The binder covers a face built mostly of strands, where methionine and valine side chains lie among arginines and other polar residues. This surface belongs to a putative auto-transporter adhesin head GIN domain-containing protein from Sphingomonadales.

Target sequence, possibly a single domain: MHDHRHGTGQGALRALIAASVAVASPAVAATRGYTITSFDAIRVDAPVIVILTTGEGASARAQGDQGALDRLQVNVSGRSLSITMDRLRPGEKSVGAPTLRLSTGMVDRVMLTGGGSVLVNRLKGLRGQIVLGGNGDVEIADVQLDRIDLMLAGGGRATLAGRSGVANIHVNGPGAVAAEGLRARQADISNDGPGSVALTAEVTAKIVASGSGDVTVDGKPACTVDNRGTGRILCGGVPY

Starting minibinder, 70 residues with two helices against the target: FHFEVRPVESDEDFQRQLKELLNWFADAWFSGGVDPDEALEQLRRLQDELRRFYREFQARERRRNGHGRN

Here is the predicted structure of the unmutated complex.
Amino acid sequence: MHDHRHGTGQGALRALIAASVAVASPAVAATRGYTITSFDAIRVDAPVIVILTTGEGASARAQGDQGALDRLQVNVSGRSLSITMDRLRPGEKSVGAPTLRLSTGMVDRVMLTGGGSVLVNRLKGLRGQIVLGGNGDVEIADVQLDRIDLMLAGGGRATLAGRSGVANIHVNGPGAVAAEGLRARQADISNDGPGSVALTAEVTAKIVASGSGDVTVDGKPACTVDNRGTGRILCGGVPY
Amino acid sequence: FHFEVRPVESDEDFQRQLKELLNWFADAWFSGGVDPDEALEQLRRLQDELRRFYREFQARERRRNGHGRN
Repeated sequence: MHDHRHGTGQGALRALIAASVAVASPAVAATRGYTITSFDAIRVDAPVIVILTTGEGASARAQGDQGALDRLQVNVSGRSLSITMDRLRPGEKSVGAPTLRLSTGMVDRVMLTGGGSVLVNRLKGLRGQIVLGGNGDVEIADVQLDRIDLMLAGGGRATLAGRSGVANIHVNGPGAVAAEGLRARQADISNDGPGSVALTAEVTAKIVASGSGDVTVDGKPACTVDNRGTGRILCGGVPY
Repeated sequence: FHFEVRPVESDEDFQRQLKELLNWFADAWFSGGVDPDEALEQLRRLQDELRRFYREFQARERRRNGHGRN
């Protein structure tokens, strides 16, 4: 009869350090496409992140939490695109802002209220008109306009870069126009309140300032400055 | 096509009037029945007037805080 030995080695513990990296599952983002017609004007009244590409065919696609997408309304009427969000129902929790990627041929009017953001790759043509109300952000990455009009009411931020013949900037409130990268032949600026304006002018700059906000116009324009407030106004490197 | 701004009575009143003005403007600007340049110029004028009223309110509040007692 064979002798059976109890051969239990003291195993070196092979610590399988399975580092259980807790794999945090990425948040599930839903995707939703919209069938839309061409538009040349956009109204955003919602806390939505809008990315608009001009110079392409009309398209719309949203990404985000499904609850946010269910509340997102995207409608074209005539040539105007309207973006809103339904109110939260009682007991419903707020989630992060959805992202809406849009494209169209040309846009000449942009309005943002409701605290979202709008990024436009390019505005090209004769004129572009931008109204920003409330605390959202508008960015135009490449202005190629004969005339740009910007109205900023509230505490938001408008960022402009590129070139225009005329830049007509009206700020009313604590918001900021960050347009150092915008070169305008003629700049007309009205700043009323604690907000700030910065841009570049080549030929002329007219500035009316009321309140405590700063205005800086770079370049070497012929400056006309009416400072009725306490803010620092620099035009062509000269304080007013 | 008219919108009327009023003297400002509080910070909250200023924000409410501004929201009403922007809603009225948006309805006109995107309706297709109004020249967009004229609508934008009306917004500029009305916003300037509303801000003037707000400055007047702020000045009244500074006088009350500096002189008003009880």

Every structure here is a model, and every verdict rests on a computed assessment of the interface, not a measured affinity. Each design edits the running best, initially the starting sequence. Residues are the binder's unless assigned to the target.

A26→L is predicted to be very harmful. In helix 1, A26 rests against target R43 and M111; with leucine, the binder has no reliable placement. The space probably cannot take a bulky side chain, and alanine stays.

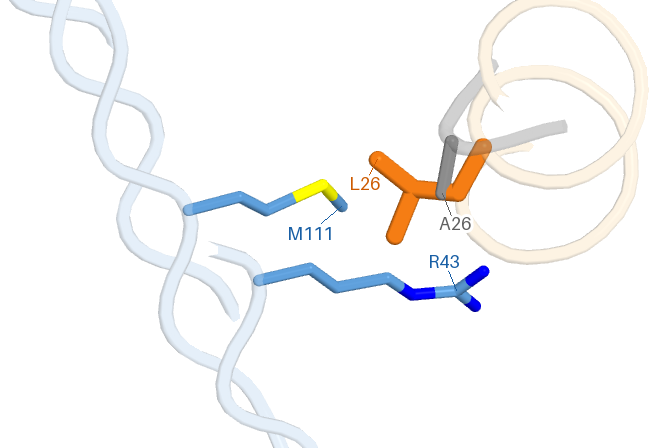
A26→L overlaid on the earlier pose, with the old side chain gray, the new one orange, and target R43 and M111 blue. Dashes in these pictures mark polar contacts in a single prediction; a bond that most other predictions lack is treated as absent in the text.

With F30→S, the modelled interface deteriorates sharply. F30 covers target A41, I42, R43 and M111, whereas the serine variant yields no trustworthy complex. A small polar group presumably cannot replace the ring's broad nonpolar surface.

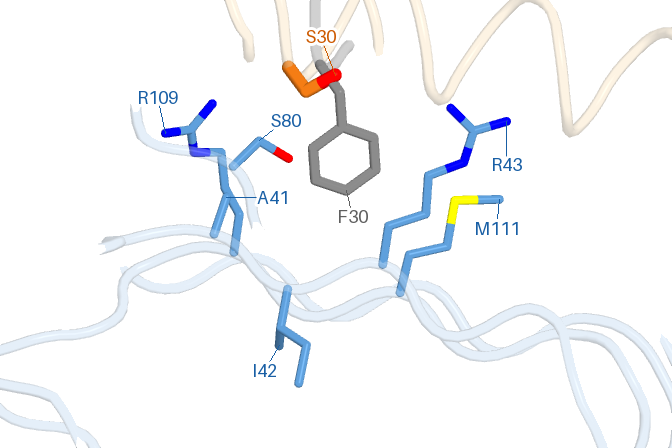
F30→S with target A41, I42, R43, S80, R109 and M111.

The predicted effect of W29→M is strongly negative. W29 spans target R109, V110, M111, Q129 and V131 and makes a backbone hydrogen bond with that arginine. Methionine leaves the binding arrangement uncertain, suggesting that a flexible hydrophobic chain is a poor substitute for the wide, flat indole.

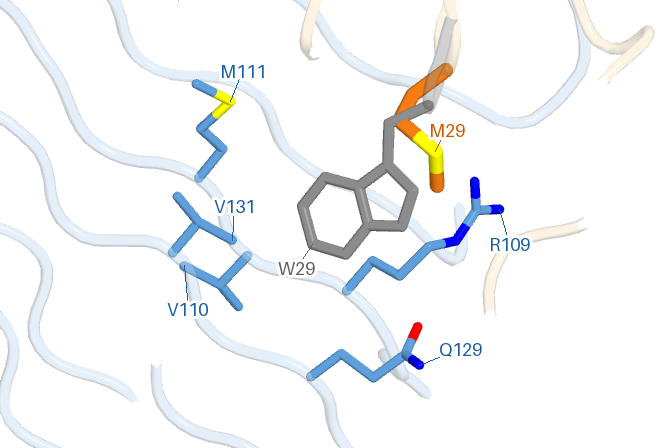
W29→M overlaid on the earlier pose, with target R109, V110, M111, Q129 and V131.

L22→I/F25→S is predicted to diminish binding greatly. Both original residues touch target M111, and F25 also reaches target V131. The variant cannot be placed with confidence. Lost hydrophobic cover is a plausible cause, though this design does not separate the two edits.

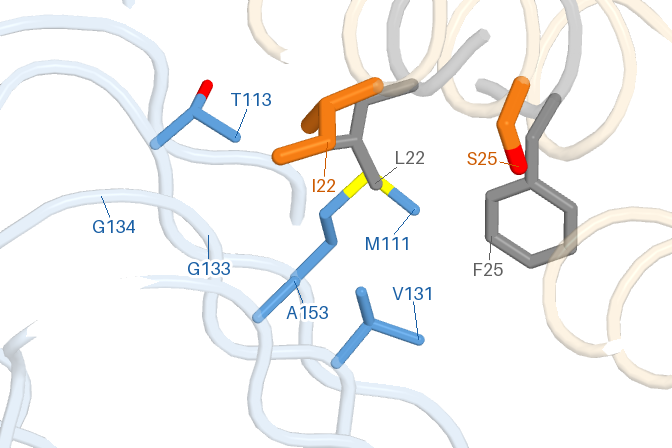
L22→I/F25→S with target M111, T113, V131, G133, G134 and A153.

With L40→Y/R51→Y in helix 2, the modelled interface improves greatly. Y40 keeps leucine's contacts with target Q129, D149 and M151, adds target V131, and hydrogen-bonds to the backbone of target L150 and M151. Y51 stays against target N172, trading arginine's salt bridge to target D192 for contact with target G173 and a hydrogen bond to the backbone of target G154.

Elsewhere, Q47 meets target A153, and target R43 gains a hydrogen bond with N23 while losing its salt bridge with D27. Tyrosine's pairing of a ring with a hydroxyl may suit either site, but neither edit can take sole credit. Both enter the running best.

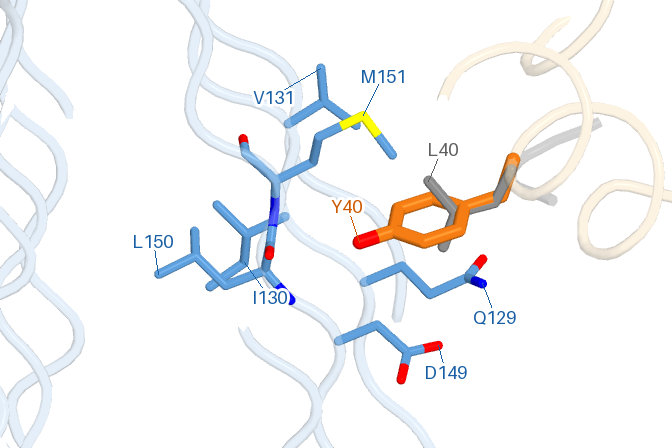
L40→Y with target Q129, I130, V131, D149, L150 and M151.

D37→N is predicted to be harmful. In helix 2, D37 forms a salt bridge with target R127 and a hydrogen bond with target Q129. Asparagine hydrogen-bonds to both, and P36 picks up target R109, but the ion pair is gone. Since the side chains are similar in size, the missing charge is the likely cost.

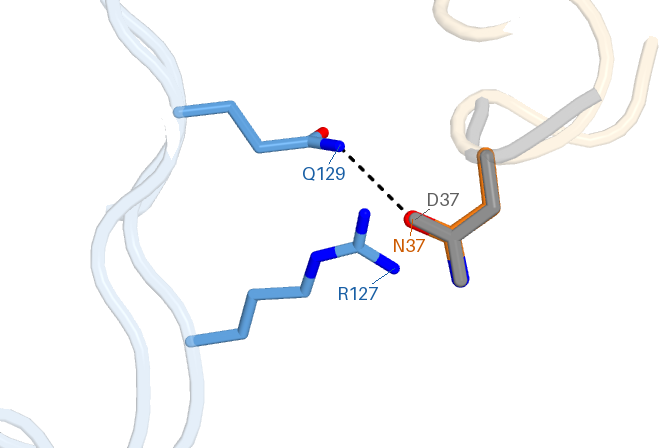
D37→N beside target R127 and Q129.

N23→R is predicted to boost binding. This helix 1 residue gives up its hydrogen bond to target R43 and now only grazes it. However, D27 recovers its salt bridge with target R43, and Q47 gains a hydrogen bond to the backbone of target L152, so the benefit may be indirect. R23 is carried forward.

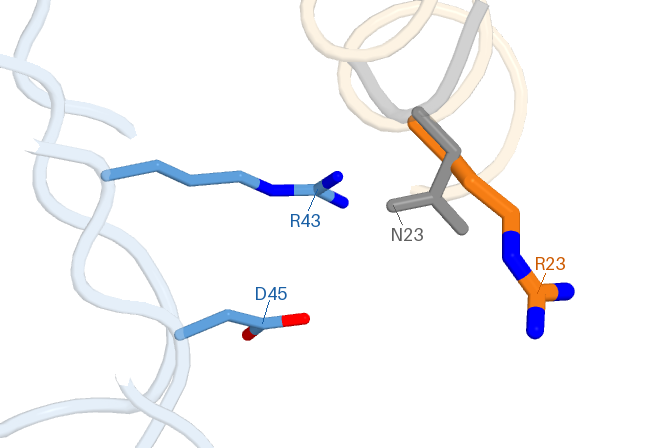
N23→R beside target R43 and D45.

For Y40→R, the predicted effect is negative. Arginine still touches target M151, pairs with target D149 and hydrogen-bonds to target Q129, but loses tyrosine's bonds to the target backbone and its contact with target V131. It also puts a positive charge near target R127, which may offset the new salt bridge. Elsewhere, F30 loses target S80 and Q47 loses target M151.

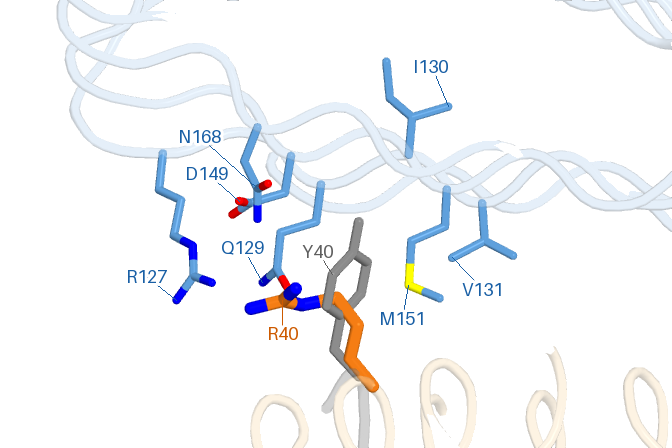
Y40→R with target R127, Q129, I130, V131, D149, M151 and N168.

W24→R/Y40→L is predicted to be helpful. Position 24, in helix 1, has no consistent target contact as either residue. The restored leucine lies against target Q129, D149 and M151 without tyrosine's hydrogen bonds or its reach to target V131, and Q47 loses target M151. These contacts do not explain the gain, although they show that a favorable model is possible without Y40. The running best takes both edits.

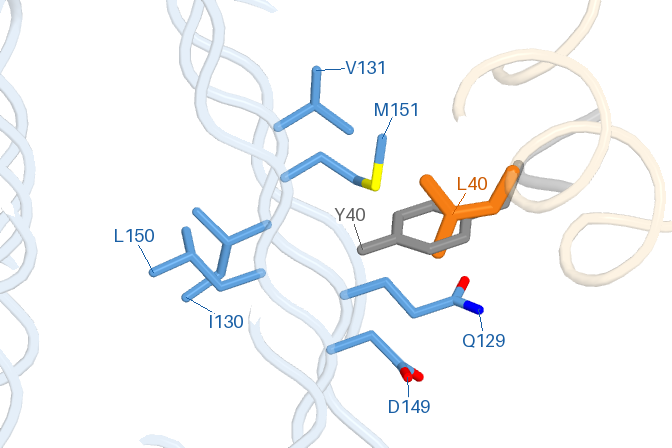
Y40→L with target Q129, I130, V131, D149, L150 and M151.

Under D27→E/D37→H, the modelled interface deteriorates. Glutamate keeps the charge at position 27 but not the salt bridge to target R43. Histidine touches and hydrogen-bonds to target R127, replacing aspartate's salt bridge there and its bond to target Q129. W29 gains contact with target V110 and a hydrogen bond to target Q129, while L22 loses target T113. Either broken ion pair could account for the decline.

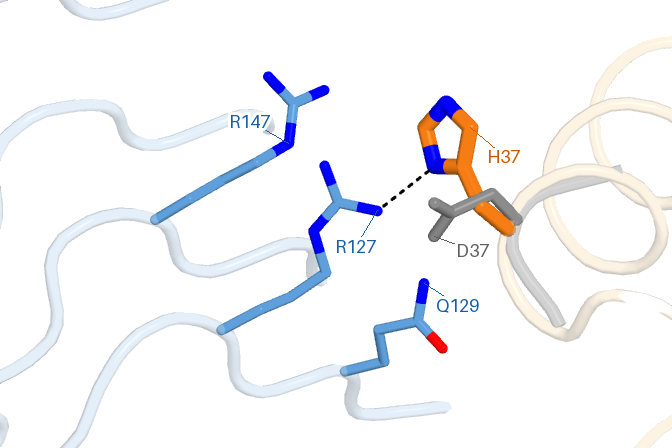
D37→H with target R127, Q129 and R147.

Q15→R/Q47→L is predicted to be harmless, with no clear gain. Position 15 in helix 1 makes no lasting contact before or after. In helix 2, L47 keeps only target A153, dropping glutamine's hydrogen bonds to target N172 and the backbone of target L152. Those bonds seem dispensable, unless R15 compensates. The running best is unchanged.

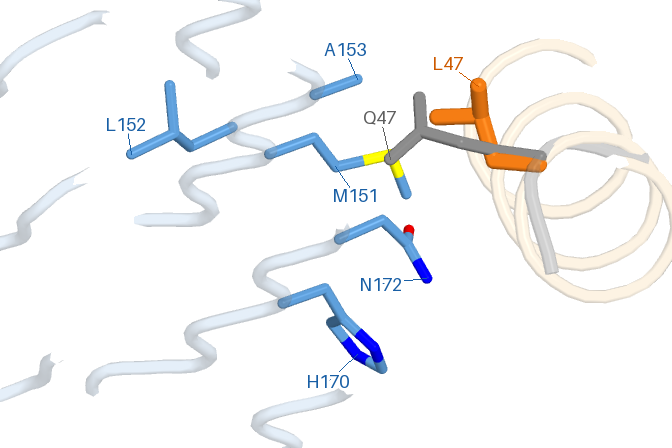
Q47→L with target M151, L152, A153, H170 and N172.

The predicted effect of R23→D is neutral. Where arginine only brushes target R43, aspartate forms a salt bridge, but it also approaches the negative target D45. F30 adds a backbone hydrogen bond with target S80. Attraction and repulsion may roughly cancel, and R23 stays.

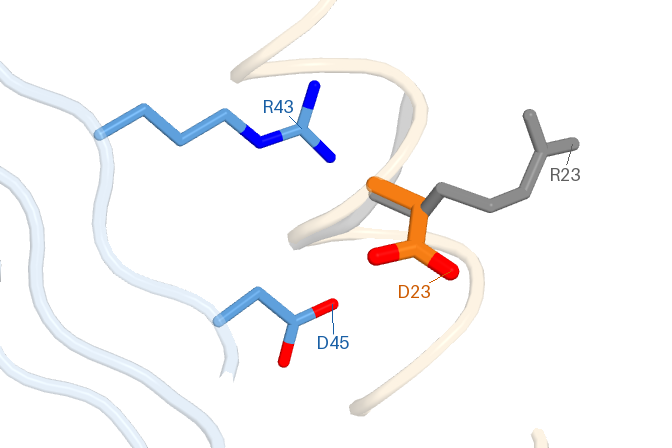
R23→D beside target R43 and D45.

D27→Y/F30→W is predicted to diminish binding substantially. Y27 loses the salt bridge to target R43 and finds no stable partner. W30 retains target A41, I42, R43 and S80 but exchanges target M111 for L81. W29 again gains target V110 and a bond to target Q129, and L22 loses target T113. The lost charge, the larger ring or both may be responsible.

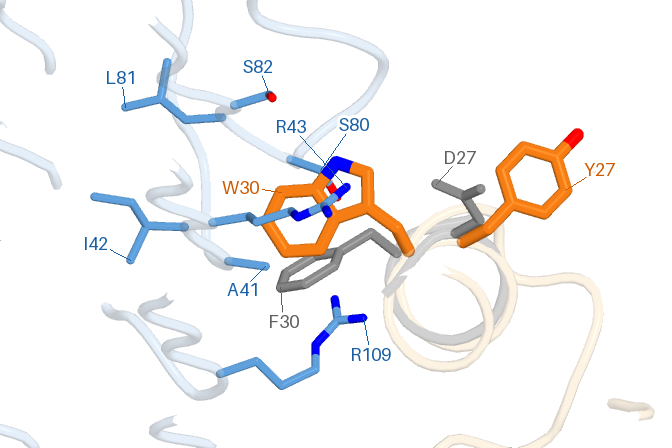
D27→Y/F30→W with target A41, I42, R43, S80, L81, S82 and R109.

With A26→G, the modelled interface holds about level. Alanine's packing against target R43 and M111 gives way to a backbone hydrogen bond with target R43, and R23 gains one too. Taken with the leucine result, this suggests that smallness matters more here than the methyl group's contacts. Alanine is retained.

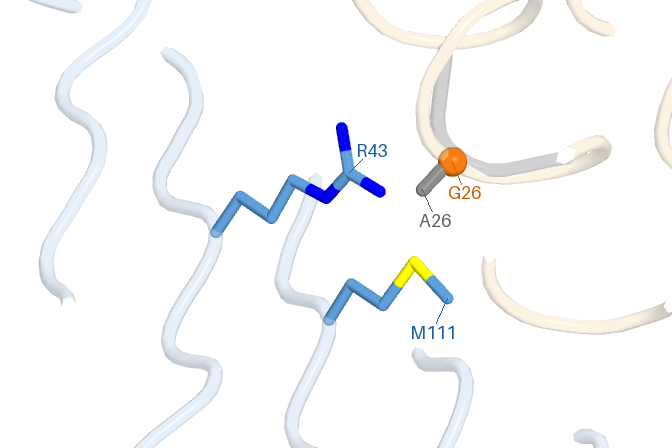
A26→G beside target R43 and M111.

F25→I has a strongly negative predicted effect. Phenylalanine lies on target M111 and V131, whereas isoleucine makes no sustained contact. Q47 also loses its hydrogen bond to target N172, although W29 gains target V110 and F30 a backbone bond with target S80. The shorter, branched side chain apparently lacks the ring's reach, which also fits the earlier design containing S25.

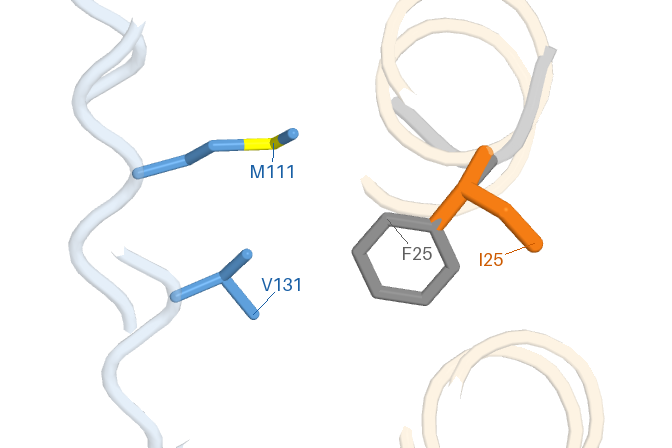
F25→I beside target M111 and V131.

F30→N is predicted to be severely harmful. Without the ring against target A41, I42, R43, S80 and M111, no dependable binding arrangement emerges. As with serine, a smaller polar residue seems unable to cover this patch.

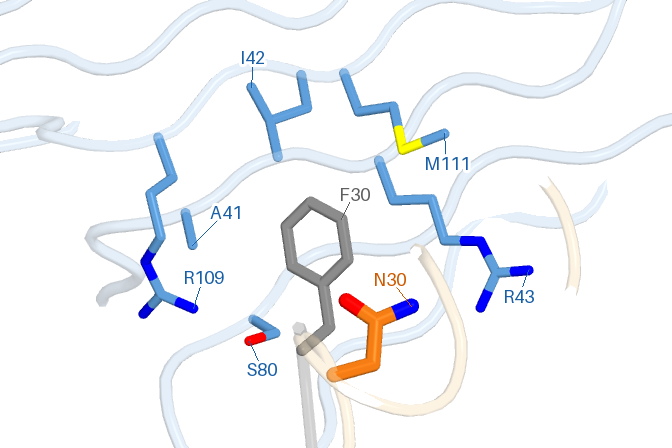
F30→N overlaid on the earlier pose, with target A41, I42, R43, S80, R109 and M111.

The best design overall differs from the start by N23→R/W24→R/R51→Y. Its interface is modelled with confidence and is predicted to be far better than the starting one.

Final sequence: FHFEVRPVESDEDFQRQLKELLRRFADAWFSGGVDPDEALEQLRRLQDELYRFYREFQARERRRNGHGRN

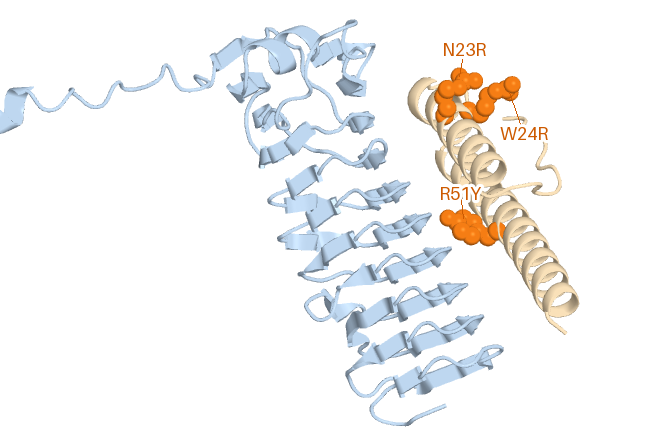
The whole final complex, with the target pale blue, the binder pale orange, and side chains that differ from the start as orange spheres.

The predictions favor a binder that lays aromatic F25, W29 and F30 over the strands around target M111 and V131, with L22 alongside and a residue as small as alanine or glycine at 26. At the edge, they favor a negative charge at 37 facing target R127, and probably aspartate at 27 facing target R43, though that position is only edited in pairs. Leucine or tyrosine suits 40, beside target M151. Y51, near target G154 and G173, and the noncontacting R24 each belong to a favorable pair of edits, with their own contributions unresolved. Position 23 accepts arginine or aspartate, and 47 appears tolerant of leucine. The models argue against bulk at 26, trading the rings at 25, 29 or 30 for smaller side chains, neutralizing 37, placing arginine at 40, and combining Y27 with W30.